Engineer: The target is a protease complex subunit PrcB family protein from Sinomicrobium, possibly just one domain of it: MKKSLLLIGVILSFCACVGAKQDGKAQSSDAGKKSLDYKVLLEDSYGGTDTAENRVITNQEELEKVYGIINRTRRPGIEVPQVDFAENMVVAVFMGQRSSGGNRVEIEKIEETTDAIQVYVRKVQPGEGDMTSMAITNPFIFAELPRSDKEVVFK

The starting design is a 90-residue minibinder: MKEKFIKYARIFFYLLKYKPEELTLSDKVDLFGWIFTLLYKYIKEGDEEAIELFREVKEFFEKEYLNSEERLVYLSVNNGVEKLKKIIGE

How does it sit?

Analyst: Every structure and outcome here comes from computation, with nothing measured. Binder helix 2 lies along two target loops, with S26, V29 and D30 on target Y46, and G33, W34, F36, T37 and Y40 along target M131 to M134. Helix 4 adds backbone hydrogen bonds from L72 to target T73 and from S76 to target I136.

Engineer: What does F5Y do in binder helix 1?

Analyst: Predicted binding is unchanged. Either ring rests on target M131, so the added hydroxyl seems to matter little, although binder L31 picks up target I11. F5 stays.

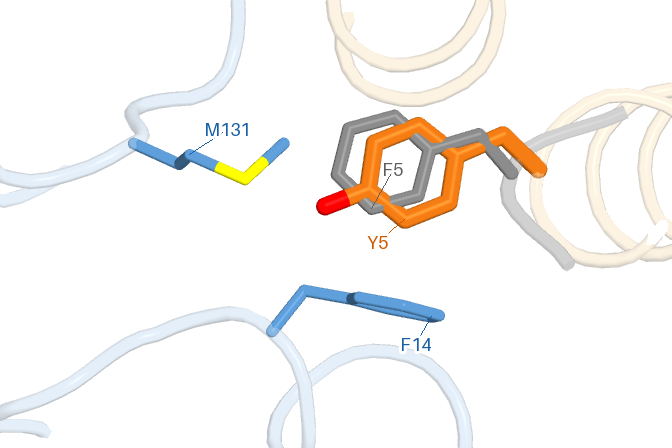
Binder F5Y near target F14 and M131, with the old side chain gray, the new one orange and target residues blue. Each close-up shows one of several predicted models, with close polar atoms joined by dashes; the text counts only contacts that most of the models share.

Engineer: And F12K in helix 1, with the loop mutation E22D?

Analyst: The pair is predicted to be harmless, but is not kept. Position 12 has no consistent target contact either way, position 22 loses a faint touch on target S4, and the binder shifts.

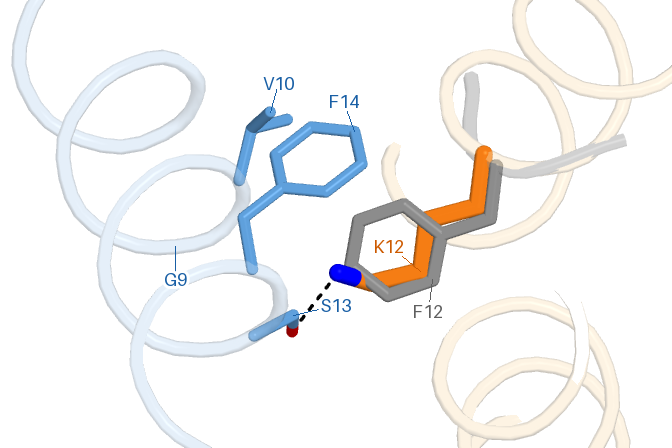
F12K near target V10, S13 and F14.

Engineer: What about Y8E in helix 1 with L75F in helix 4?

Analyst: The predicted effect is neutral. E8 reaches target F14, which Y8 does not, and F75 packs against target I136, which leucine only grazes. Binder S76 also gains a hydrogen bond to that residue's backbone. These additions bring no advantage, so neither mutation stays.

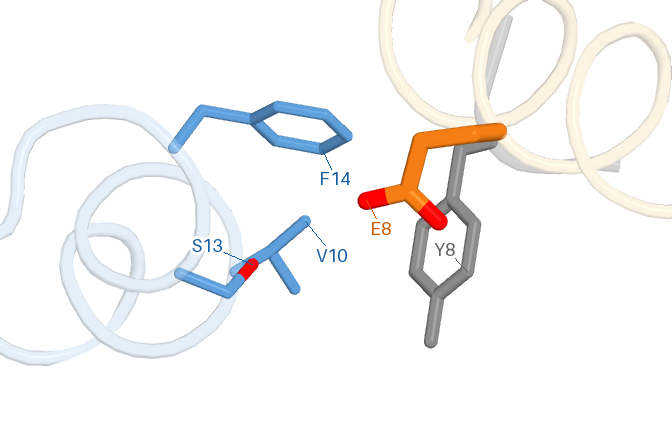
Y8E near target V10, S13 and F14.

Engineer: How do E21D and L23V fare in the loop before helix 2?

Analyst: Predicted affinity increases, making this the best design so far. Position 21 stays off the target, but V23 now meets target I8, and binder R71 gains a backbone hydrogen bond with target T73. The shorter side chains may let the loop settle better, though neither can be credited alone.

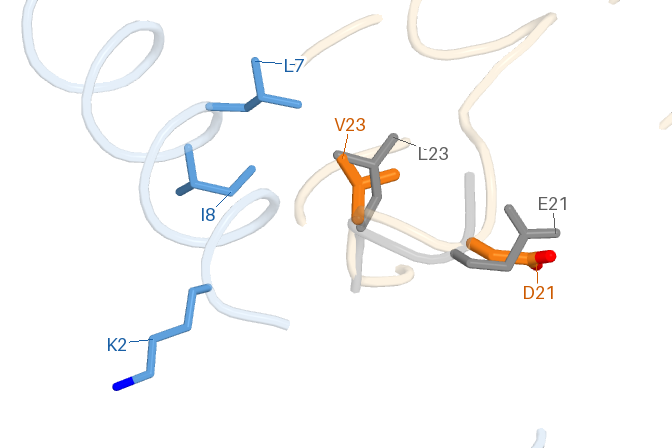
E21D and L23V near target K2, L7 and I8.

Engineer: What happens with T37N in helix 2 and S76M in helix 4?

Analyst: Predicted binding is sharply reduced, and both are dropped. T37 normally packs on target M131 and hydrogen-bonds to the backbone of T132 and M134, while S76 sits against target Y46 and I136. The variant has no reliable placement, so I cannot say which mutation is responsible.

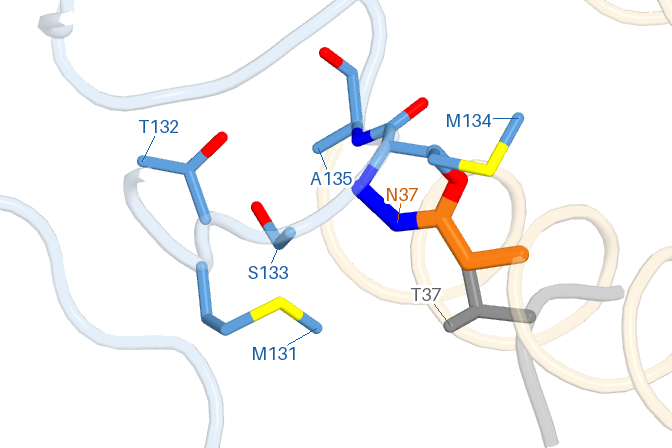
T37N beside target M131 to A135.

Engineer: And T37V with N79W in helix 4?

Analyst: This pair is predicted to be very harmful. Valine still touches target M131, but lacks threonine's hydroxyl and loses the bonds to T132 and M134. W79 extends asparagine's contact with target I136 to M134, while binder V23 leaves target I8. The missing hydroxyl is a plausible cause, but so is tryptophan's bulk.

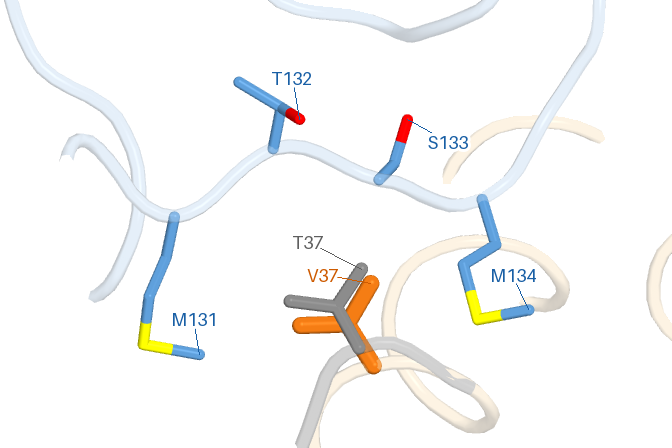
T37V beside target M131 to M134.

Engineer: What does E70Q do in the loop before helix 4?

Analyst: The predicted effect is positive, and Q70 joins the best design so far. Glutamate only brushes target T73 and R75, whereas glutamine hydrogen-bonds to the R75 backbone. Its amide can donate a hydrogen to a carbonyl, which a carboxylate cannot, and that probably explains the gain.

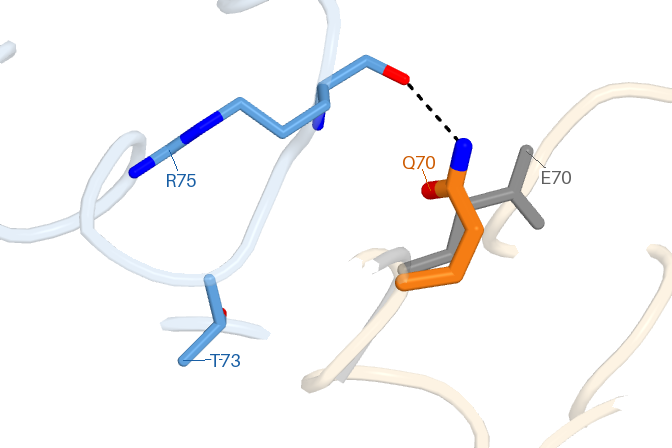
E70Q near target T73 and R75.

Engineer: How about T24W, just before helix 2?

Analyst: Predicted affinity decreases, so T24 stays. Tryptophan reaches target K3 where threonine has no lasting contact, and the backbone of binder D30 gains a bond to target S133. Those contacts do not explain the loss; perhaps threonine better suits the start of the helix.

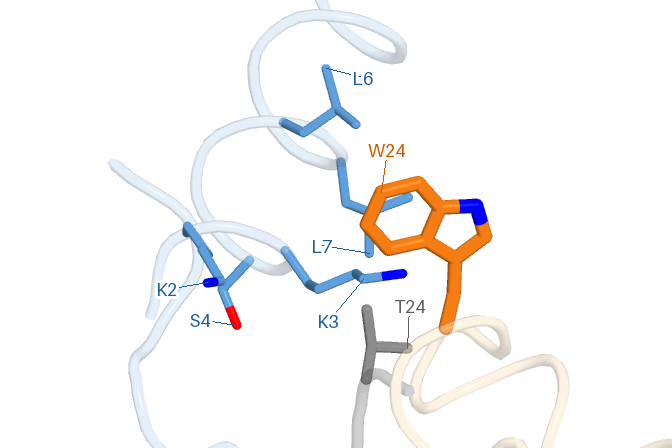
T24W near target K2, K3, L6 and L7.

Engineer: What if the loop takes Q70M?

Analyst: That is predicted to be harmful. Methionine only skims target T73 and R75, the bond to the R75 backbone disappears, and the binder moves. A similar length apparently cannot replace the amide.

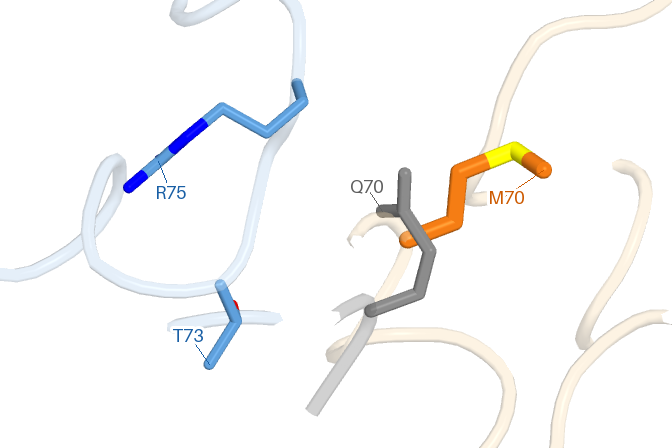
Q70M near target T73 and R75.

Engineer: And D30E in helix 2?

Analyst: Predicted affinity holds level, and D30 stays. Glutamate keeps the hydrogen bond to target Y46, trades packing there for target C15, and bonds through its backbone to target S133. Binder L31 gains target I11 as S76 loses target Y46. Either acid seems to fit.

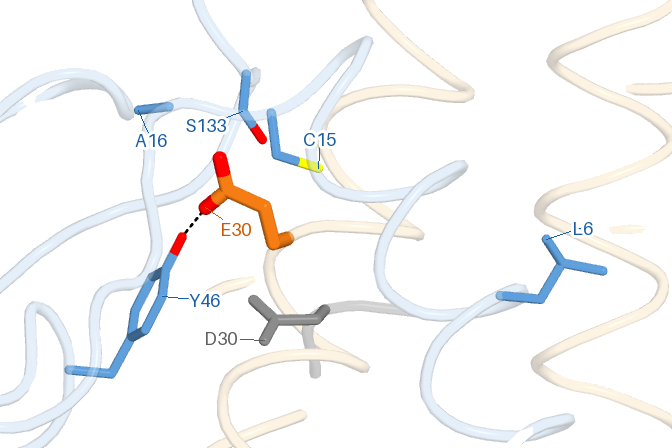
D30E near target C15, Y46 and S133.

Engineer: What about L31F next door?

Analyst: The predicted effect is strongly negative. Neither side chain holds a target contact in this comparison, yet binder F5 loses target M131, F36 loses target M134, and Q70 loses its bond to target R75. The larger ring may disturb how the binder's helices pack. L31 stays.

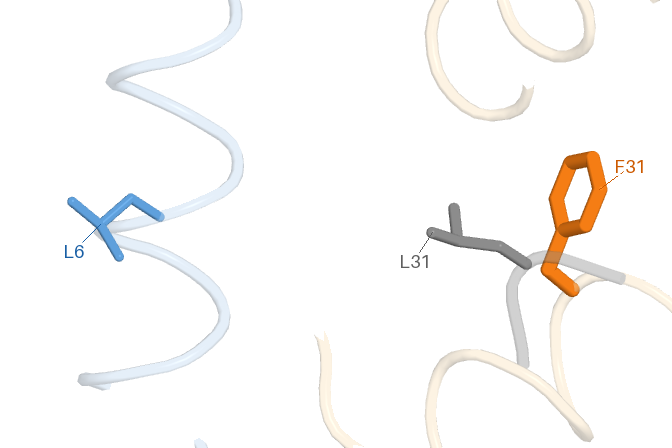
L31F near target L6.

Engineer: How does T37R do with L72F in helix 4?

Analyst: Predicted binding is reduced, and neither is kept. Arginine packs along the target loop and bonds to the T132 backbone, but loses threonine's bond to M134. F72 still touches target Y46 and T73, without leucine's backbone bond to T73. The binder shifts, and its F36, Q70 and R71 lose contacts. Either larger side chain could be displacing it.

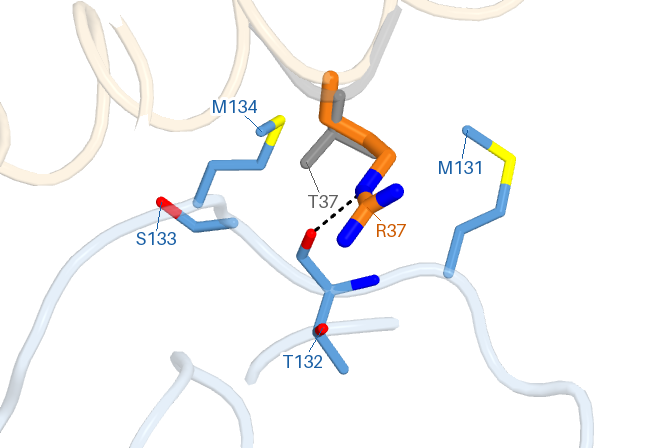
T37R beside target M131 to M134.

Engineer: And S76Y on its own?

Analyst: Predicted affinity decreases steeply. Tyrosine touches target Y46, I136, T137 and N138 and hydrogen-bonds to G47 and N138, but serine's backbone bond with I136 is gone. Binder L75 gains target T73 while L25 loses target R74. A small residue probably lets helix 4 approach closely, so S76 stays.

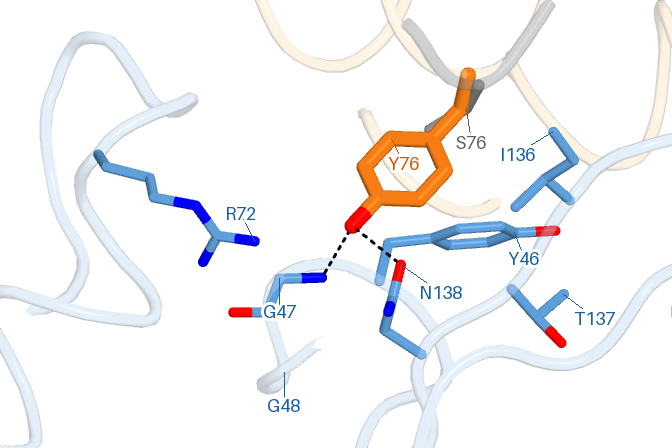
S76Y among target Y46, G47, I136, T137 and N138.

Engineer: What does L25Q do at the start of helix 2?

Analyst: It is predicted to be helpful, and becomes part of the best design so far. Glutamine preserves leucine's packing on target R74 and adds hydrogen bonds to the backbone of R75 and P76, though binder S76 slips off target Y46. An amide seems well matched to this loop's exposed backbone.

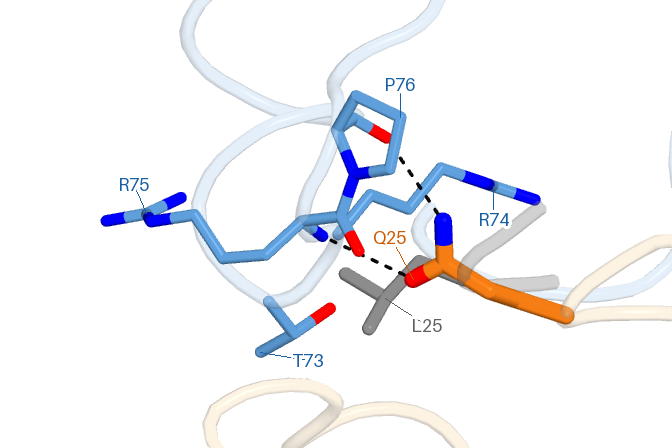
L25Q beside target T73 to P76.

Engineer: How about L72I?

Analyst: Predicted binding is much the same, so L72 remains. Isoleucine, equal in size and also hydrophobic, keeps the packing on target Y46, T73 and R74 and the backbone bond with T73. Added contacts from binder E22 to target S4 and V23 to target I8 bring no evident benefit.

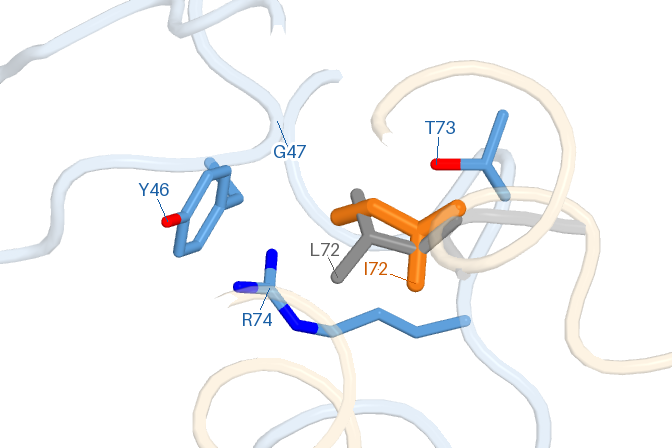
L72I near target Y46, T73 and R74.

Engineer: And F5I in helix 1?

Analyst: The mutation is predicted to be harmless. Isoleucine gives up the contact with target M131 and the binder shifts, suggesting that this contact is dispensable. With nothing gained, F5 stays.

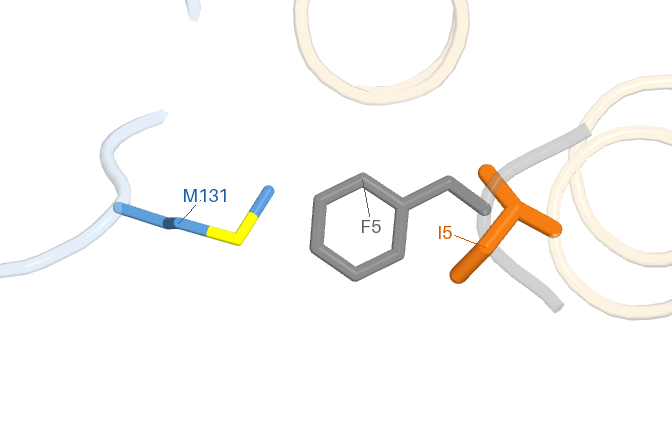
F5I near target M131.

Engineer: What comes of D30N?

Analyst: Its predicted effect is negative. Asparagine packs and hydrogen-bonds with target Y46 just as aspartate does, so the contacts offer no explanation. Since glutamate is tolerated, the negative charge may matter, perhaps by strengthening the bond to tyrosine's hydroxyl.

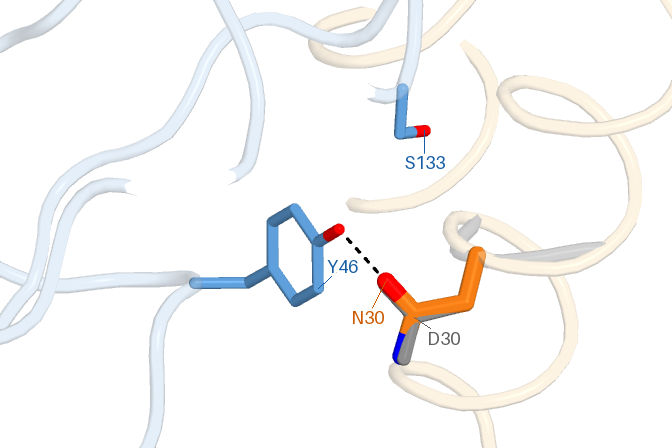
D30N near target Y46 and S133.

Engineer: And Q70Y?

Analyst: Predicted binding is reduced. Tyrosine makes only glancing contact with target T73 and R75 and loses glutamine's backbone partner at R75, while binder R71 loses its bond with target T73. Its hydroxyl is presumably misplaced for the job, so Q70 stays.

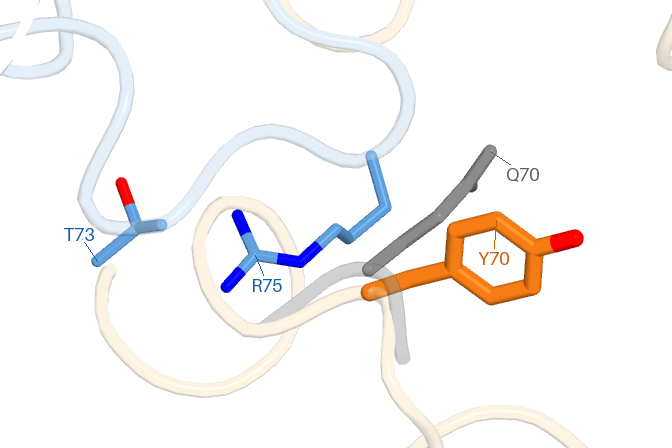
Q70Y near target T73 and R75.

Engineer: Which design comes out best overall?

Analyst: The one carrying E21D, L23V, L25Q and E70Q. Its predicted binding is greatly improved over the start, and its interface is confidently modelled. The sequence is: MKEKFIKYARIFFYLLKYKPDEVTQSDKVDLFGWIFTLLYKYIKEGDEEAIELFREVKEFFEKEYLNSEQRLVYLSVNNGVEKLKKIIGE

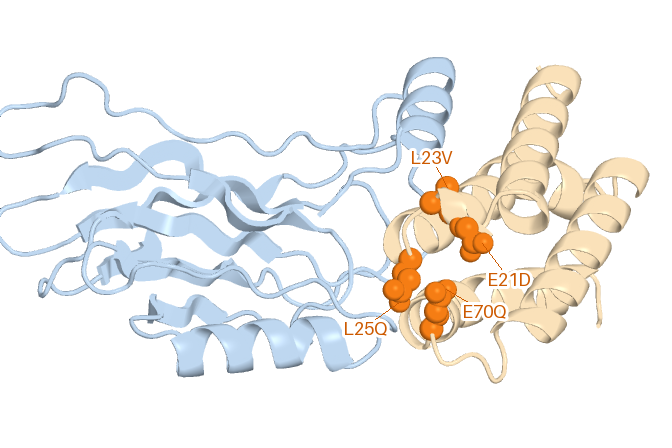
The final complex, with the target pale blue, the binder pale orange and side chains that differ from the start as orange spheres.

Engineer: So what does this target want from a binder?

Analyst: The predictions favor hydrogen bonds to its loop backbones, supported by close packing. Glutamines at binder positions 25 and 70 engage the target loop around R75. Position 30 favors an acid facing target Y46, position 72 accepts leucine or isoleucine, and position 76 favors small serine beside target I136. Along target M131 to M134, the models retain binder G33, W34, F36 and Y40, all untested, and T37, whose hydroxyl looks valuable although it only changes in paired mutations. D21 and V23 are favored as a pair, while position 5 is tolerant.

The predictions argue against bulky aromatics at 24, 31 and 76, methionine or tyrosine at 70, and asparagine at 30. Extra contacts alone are a poor guide, particularly when they cost an existing backbone hydrogen bond.